Client: The target is a lysozyme inhibitor LprI family protein from Kaistia.

Target sequence: MLIWKSSAAAAILLALVTAAPASAQPAADAAATDPIDAELSRCLDSKDGESTAGMLVCLDAAYAAWDKELNTTYQALFKSLDSKSRGLLKRSQRQWVAFRDAERKFWQAPWTAGRGTLINVTLDQANVDLVKSRVLALRSYSNP

Starting binder: DDDDNGGASPETLEKRAAILQALRVQMEAVKAAKTKEDKEAEYAAVLAIVKKGLKHLNSQEVTKSRAKYSPKLFPLFFEASDLEAEINS

Consultant: All structures and outcomes here come from computed predictions, not measurements.

Client: The first step mutates the binder with Tyr69Arg and Ala85Leu, both in helix 3. What happens?

Consultant: The predicted effect is negative, so the starting sequence remains the working design. Tyr69 lies against target Asp129 and hydrogen-bonds to it, whereas arginine bonds to target Ser133. Ala85 rests on target Arg115, while the bulkier leucine only grazes that loop. Either mutation could be responsible.

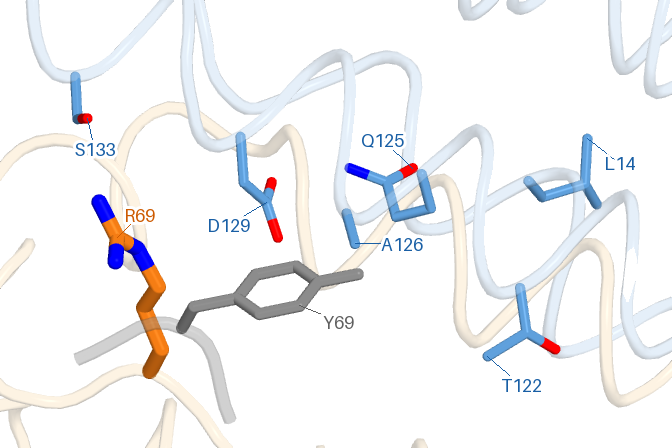
Tyr69Arg near target Asp129 and Ser133, with the old side chain gray, the new one orange and target residues blue. Throughout, dashed lines are the polar contacts of just the one model drawn; only those that persist from model to model count as bonds in the text.

Client: What about Lys55Gln in helix 2, together with Tyr69Phe?

Consultant: They are expected to help greatly, and both enter the working design. Lys55 forms a salt bridge with target Asp45; glutamine's neutral amide hydrogen-bonds to target Ser41 and Asp45, still touching Leu44. Phe69, lacking the hydroxyl, has no lasting contact. The binder shifts, and its Arg66 pairs with target Asp129. Neither mutation can take the credit alone.

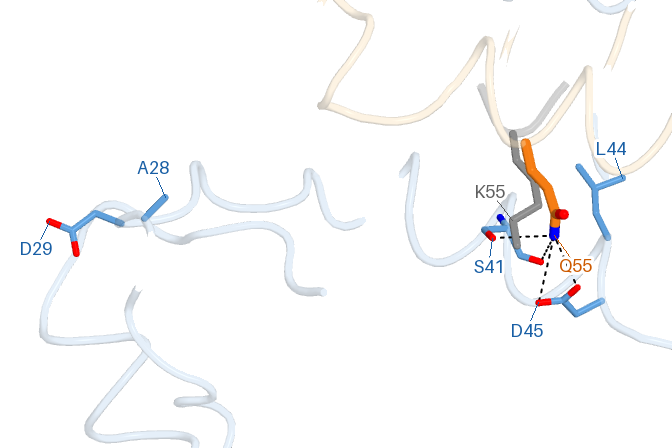
Lys55Gln beside target Ser41, Leu44 and Asp45.

Client: And reversing charges in helix 3, with Arg66Glu and Glu84Arg?

Consultant: That is predicted to destabilize the complex severely, so both are dropped. Glu66 puts a negative charge beside target Asp129, where arginine makes a salt bridge. Glu84 hydrogen-bonds to target Thr117 and the backbone of Thr117 and Leu118, while Arg84 finds no stable partner. Those residues begin a target helix, where exposed backbone amides generally suit a carboxylate.

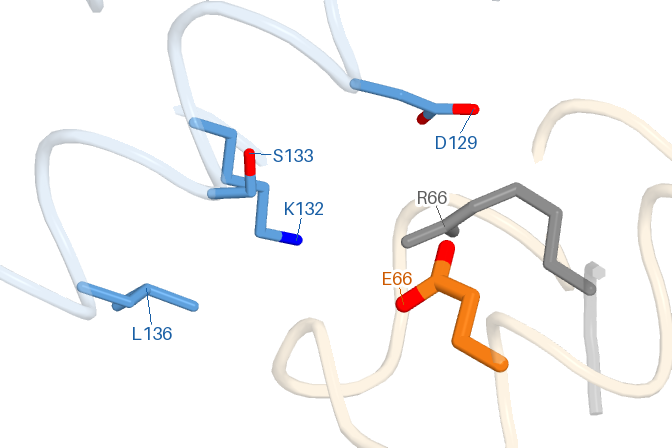
Arg66Glu near target Asp129, Lys132 and Ser133.

Client: How do Gln55Glu and Phe77Asn fare?

Consultant: The predicted effect is strongly negative, and neither is kept. The binder cannot be placed reliably, so its new contacts are unknown. Plausibly, glutamate repels target Asp45, and asparagine is too small and polar to replace the helix 3 ring lying on target Thr122.

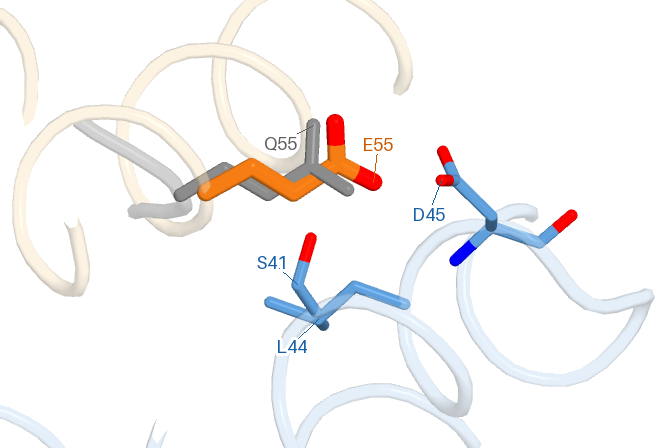
Gln55Glu, laid onto the earlier design's pose, near target Ser41, Leu44 and Asp45.

Client: What does Lys51Arg do in helix 2?

Consultant: It is predicted to be about neutral, and lysine stays. Lys51 touches target Leu44 and forms a salt bridge with Asp45. Arginine keeps the Leu44 contact and reaches target Gly49 but loses the bridge, which suggests that this particular pairing is replaceable.

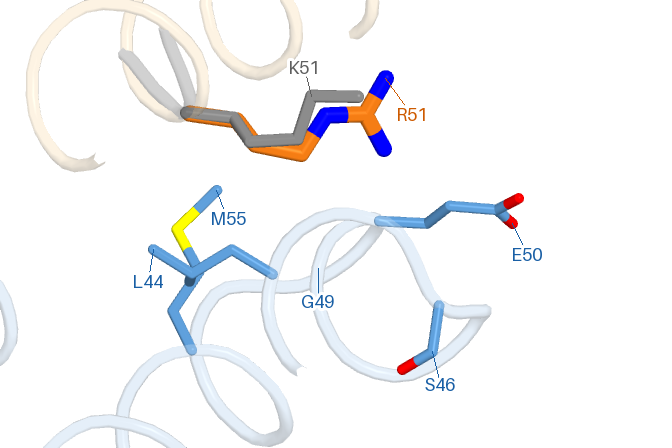
Lys51Arg near target Leu44 and Gly49, with the old binder laid onto the new pose.

Client: And Glu11Ile, over in helix 1?

Consultant: This mutation is expected to hurt and is left out. Neither side chain makes lasting contact with the target. The binder does shift, losing the bridge from its Arg66 to target Asp129 and the contact of its Val50 with target Met55, but the contacts don't explain why it moves.

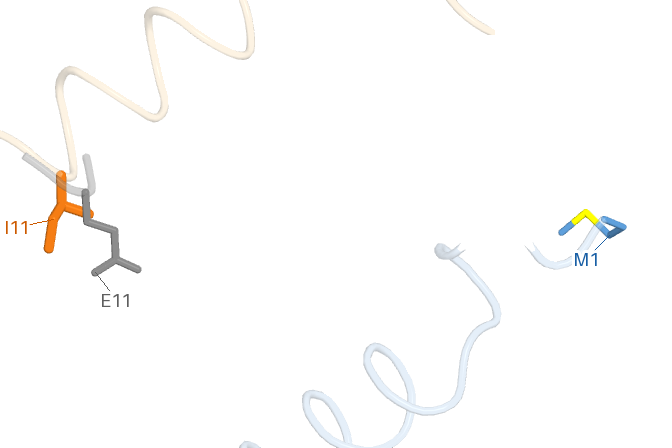
Glu11Ile shown with target Met1.

Client: The next step combines Gln55Tyr with Phe74Val. What is the result?

Consultant: Together they are predicted to destabilize the complex, so the working design stands. Tyr55 leans on target Ser41 without glutamine's hydrogen bonds. In helix 3, Phe74 spans target Thr122, Gln125 and Ala126, while the smaller valine reaches only Thr122. Binder Lys51 also loses its salt bridge. Lost polar bonds and thinner packing may both matter.

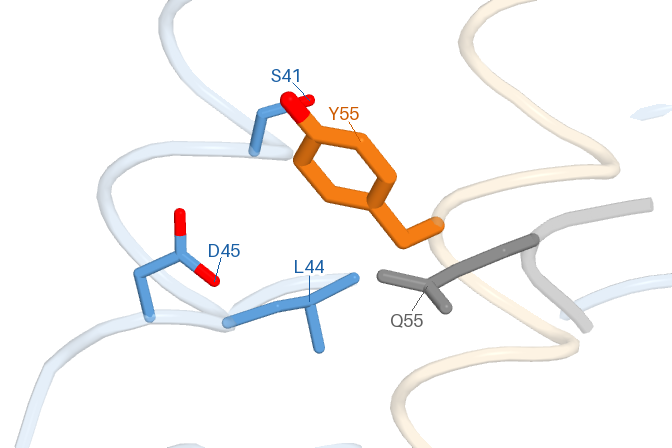
Gln55Tyr beside target Ser41, Leu44 and Asp45.

Client: What about Arg66Lys with Glu84Tyr?

Consultant: The predicted effect is negative, and the pair is set aside. Lys66 preserves the salt bridge with target Asp129. Tyr84, however, gives up glutamate's hydrogen bonds to target Thr117 and Leu118 and settles on nothing else, making it the likelier cause.

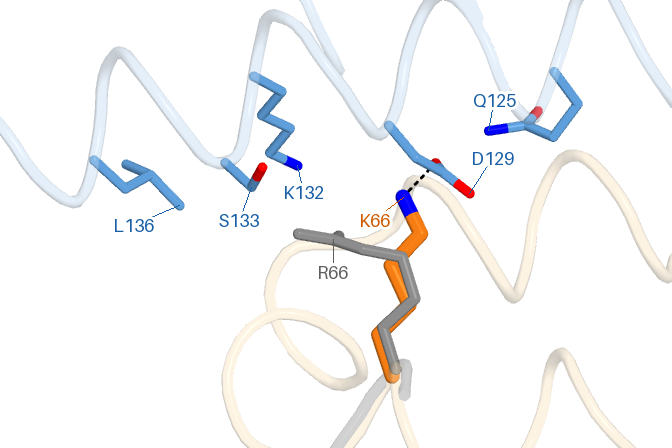
Arg66Lys near target Asp129 and Lys132.

Client: How does Asn58His, in helix 2, turn out?

Consultant: It is expected to hurt, so asparagine stays. Asn58 touches target Leu40 and hydrogen-bonds to Gln125. Histidine retains both, adding contact with target Asp37 and a hydrogen bond to Lys132. The contacts don't explain the decline, a reminder that touching more of the target need not improve a design.

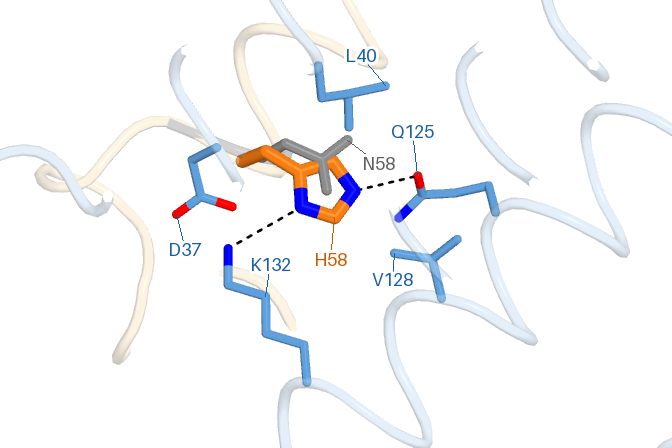
Asn58His among target Asp37, Leu40, Gln125 and Lys132.

Client: And Lys51Gln?

Consultant: It is predicted to destabilize the complex greatly and is discarded. No dependable arrangement emerges to compare with lysine's contacts on target Leu44 and Asp45. Since arginine is tolerated without the salt bridge, what probably matters is a long, positive side chain near this acidic part of the target.

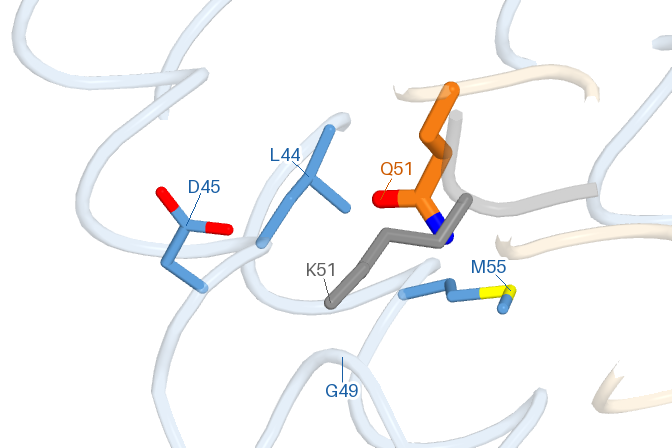
Lys51Gln, laid onto the earlier design's pose, near target Leu44 and Asp45.

Client: What happens with Phe77Ile?

Consultant: Its predicted effect is negative, so it is not adopted. Phenylalanine lies on target Thr122, whereas isoleucine meets target Leu118. The binder shifts, and its helix 2 loses some packing on target Met55 and Leu44. Isoleucine is hydrophobic too, but its short, branched shape may fit this spot poorly.

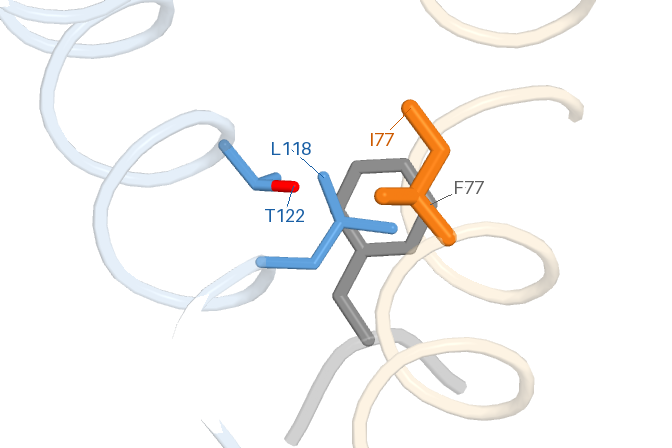
Phe77Ile beside target Leu118 and Thr122.

Client: Suppose Gln55Tyr comes with Leu57Val, also in helix 2?

Consultant: That combination is expected to hurt, and neither is carried forward. Tyr55 again trades hydrogen bonds for simple contact with target Ser41, while Val57 touches target Gln125 as leucine does. The binder moves, gaining hydrogen bonds to target Asp129 and Lys132 but losing the bridge from its Lys51. Tyrosine is a suspect in both steps, though it never appears alone.

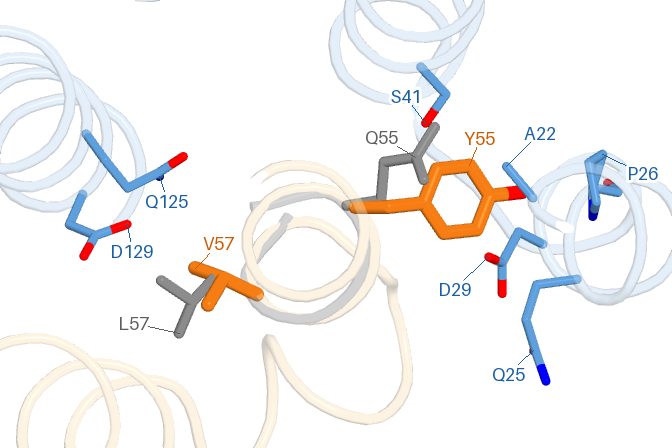
Gln55Tyr and Leu57Val near target Ser41 and Gln125, with the old binder laid onto the new pose.

Client: What does Arg66Lys do by itself?

Consultant: Essentially no change is predicted, and arginine stays. Either residue pairs with target Asp129 while sitting near the like charge of target Lys132. This points to Glu84Tyr as the costly half of the earlier pair.

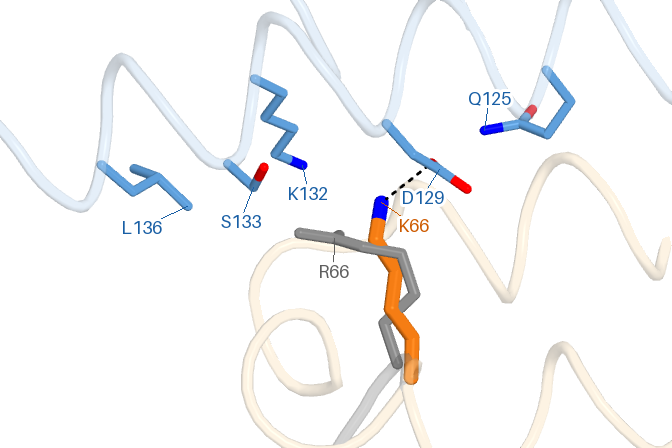
Arg66Lys with target Asp129, Lys132 and Ser133.

Client: And Gln55Lys, with Gln60Met in the loop after helix 2?

Consultant: The predicted effect is roughly neutral, leaving the working design as it is. Lys55 replaces glutamine's hydrogen bonds with a salt bridge to target Asp45, while binder Lys51 and Arg66 lose their bridges. Position 60 only brushes the target either way. Unless methionine compensates, Gln55 may not be the main source of the earlier gain.

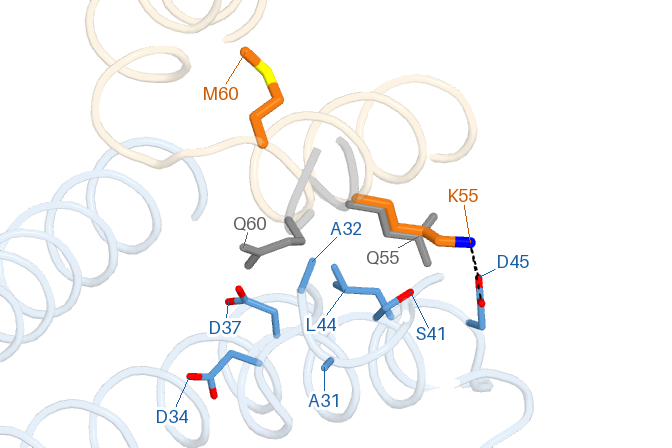
Gln55Lys and Gln60Met near target Ala32, Asp37, Leu44 and Asp45.

Client: How about Asn58Gln?

Consultant: It is predicted to destabilize the complex and is dropped. Glutamine keeps asparagine's contact with target Leu40 and hydrogen bond to Gln125, and also reaches Asp37. These contacts offer no clear cause, but with histidine also unfavorable, the site may prefer a compact side chain.

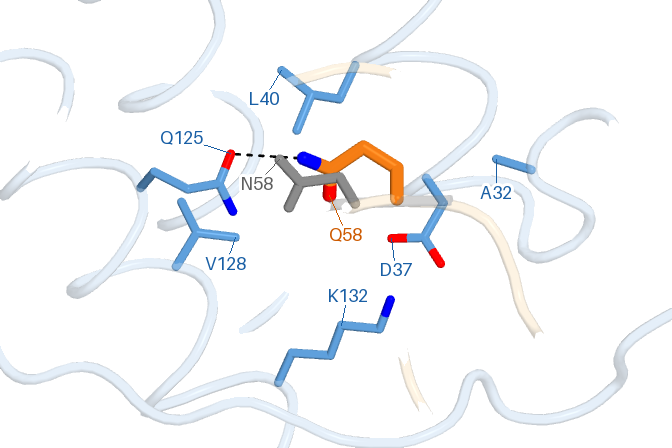
Asn58Gln among target Asp37, Leu40 and Gln125.

Client: What about Phe77Met?

Consultant: This mutation is expected to help, and it joins the working design. Methionine rests on target Thr122 as phenylalanine does, although binder Val50 and Leu54 lose contact with target Met55 and Leu44, respectively. Its flexible, unbranched chain may fit better than a ring or isoleucine, but the contacts alone don't establish that.

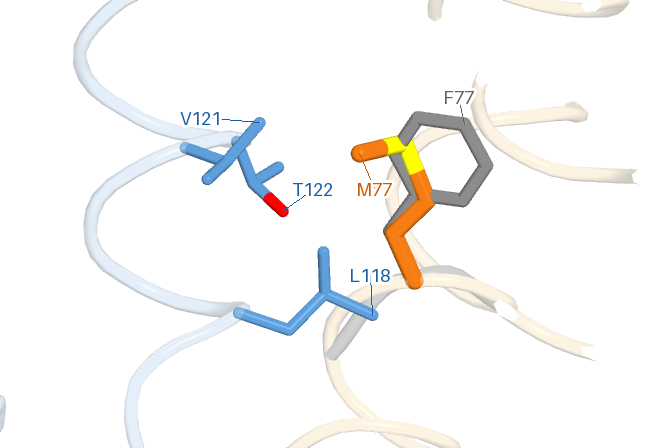
Phe77Met near target Leu118, Val121 and Thr122, with the old binder laid onto the new pose.

Client: Which design is best overall?

Consultant: The one carrying Lys55Gln, Tyr69Phe and Phe77Met. It is predicted to be far better than the start, with a confidently modelled interface.

Its sequence: DDDDNGGASPETLEKRAAILQALRVQMEAVKAAKTKEDKEAEYAAVLAIVKKGLQHLNSQEVTKSRAKFSPKLFPLMFEASDLEAEINS

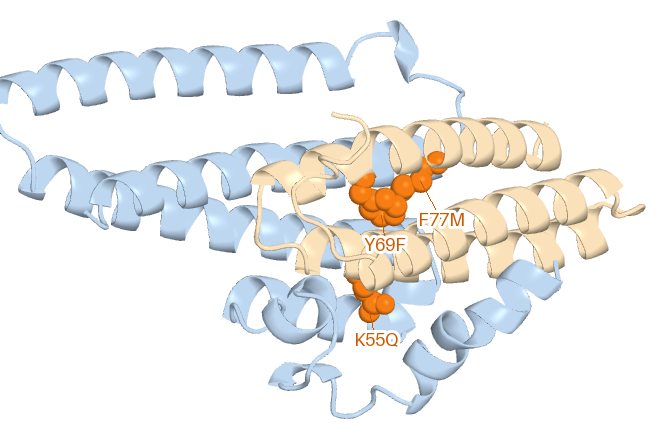
The whole final complex, with the target pale blue, the binder pale orange and side chains that differ from the start as orange spheres.

Client: So what does this target want from a binder?

Consultant: The predictions favor hydrophobic packing from binder helices 2 and 3, edged by polar contacts. Binder Leu47 and Val50 cover target Leu118, while binder Leu54, Leu57, Phe74, Met77 and Phe78 line the target helix from Ile119 to Ala126. Of these, only position 77 is varied alone, and methionine leads there.

In binder helix 2, they favor lysine or arginine at 51, glutamine or possibly lysine at 55 facing target Asp45, and compact asparagine at 58. In helix 3, they favor a positive residue at 66 and glutamate at 84 against the backbone of target Thr117 and Leu118. Phe69 accompanies the large gain without a lasting contact of its own.

They disfavor glutamine at 51, larger residues at 58, isoleucine at 77 or 11, and tyrosine at 84. The charge reversals at 66 and 84, tyrosine or glutamate at 55, valine at 74 and asparagine at 77 also look worth avoiding, though that evidence comes only from paired mutations.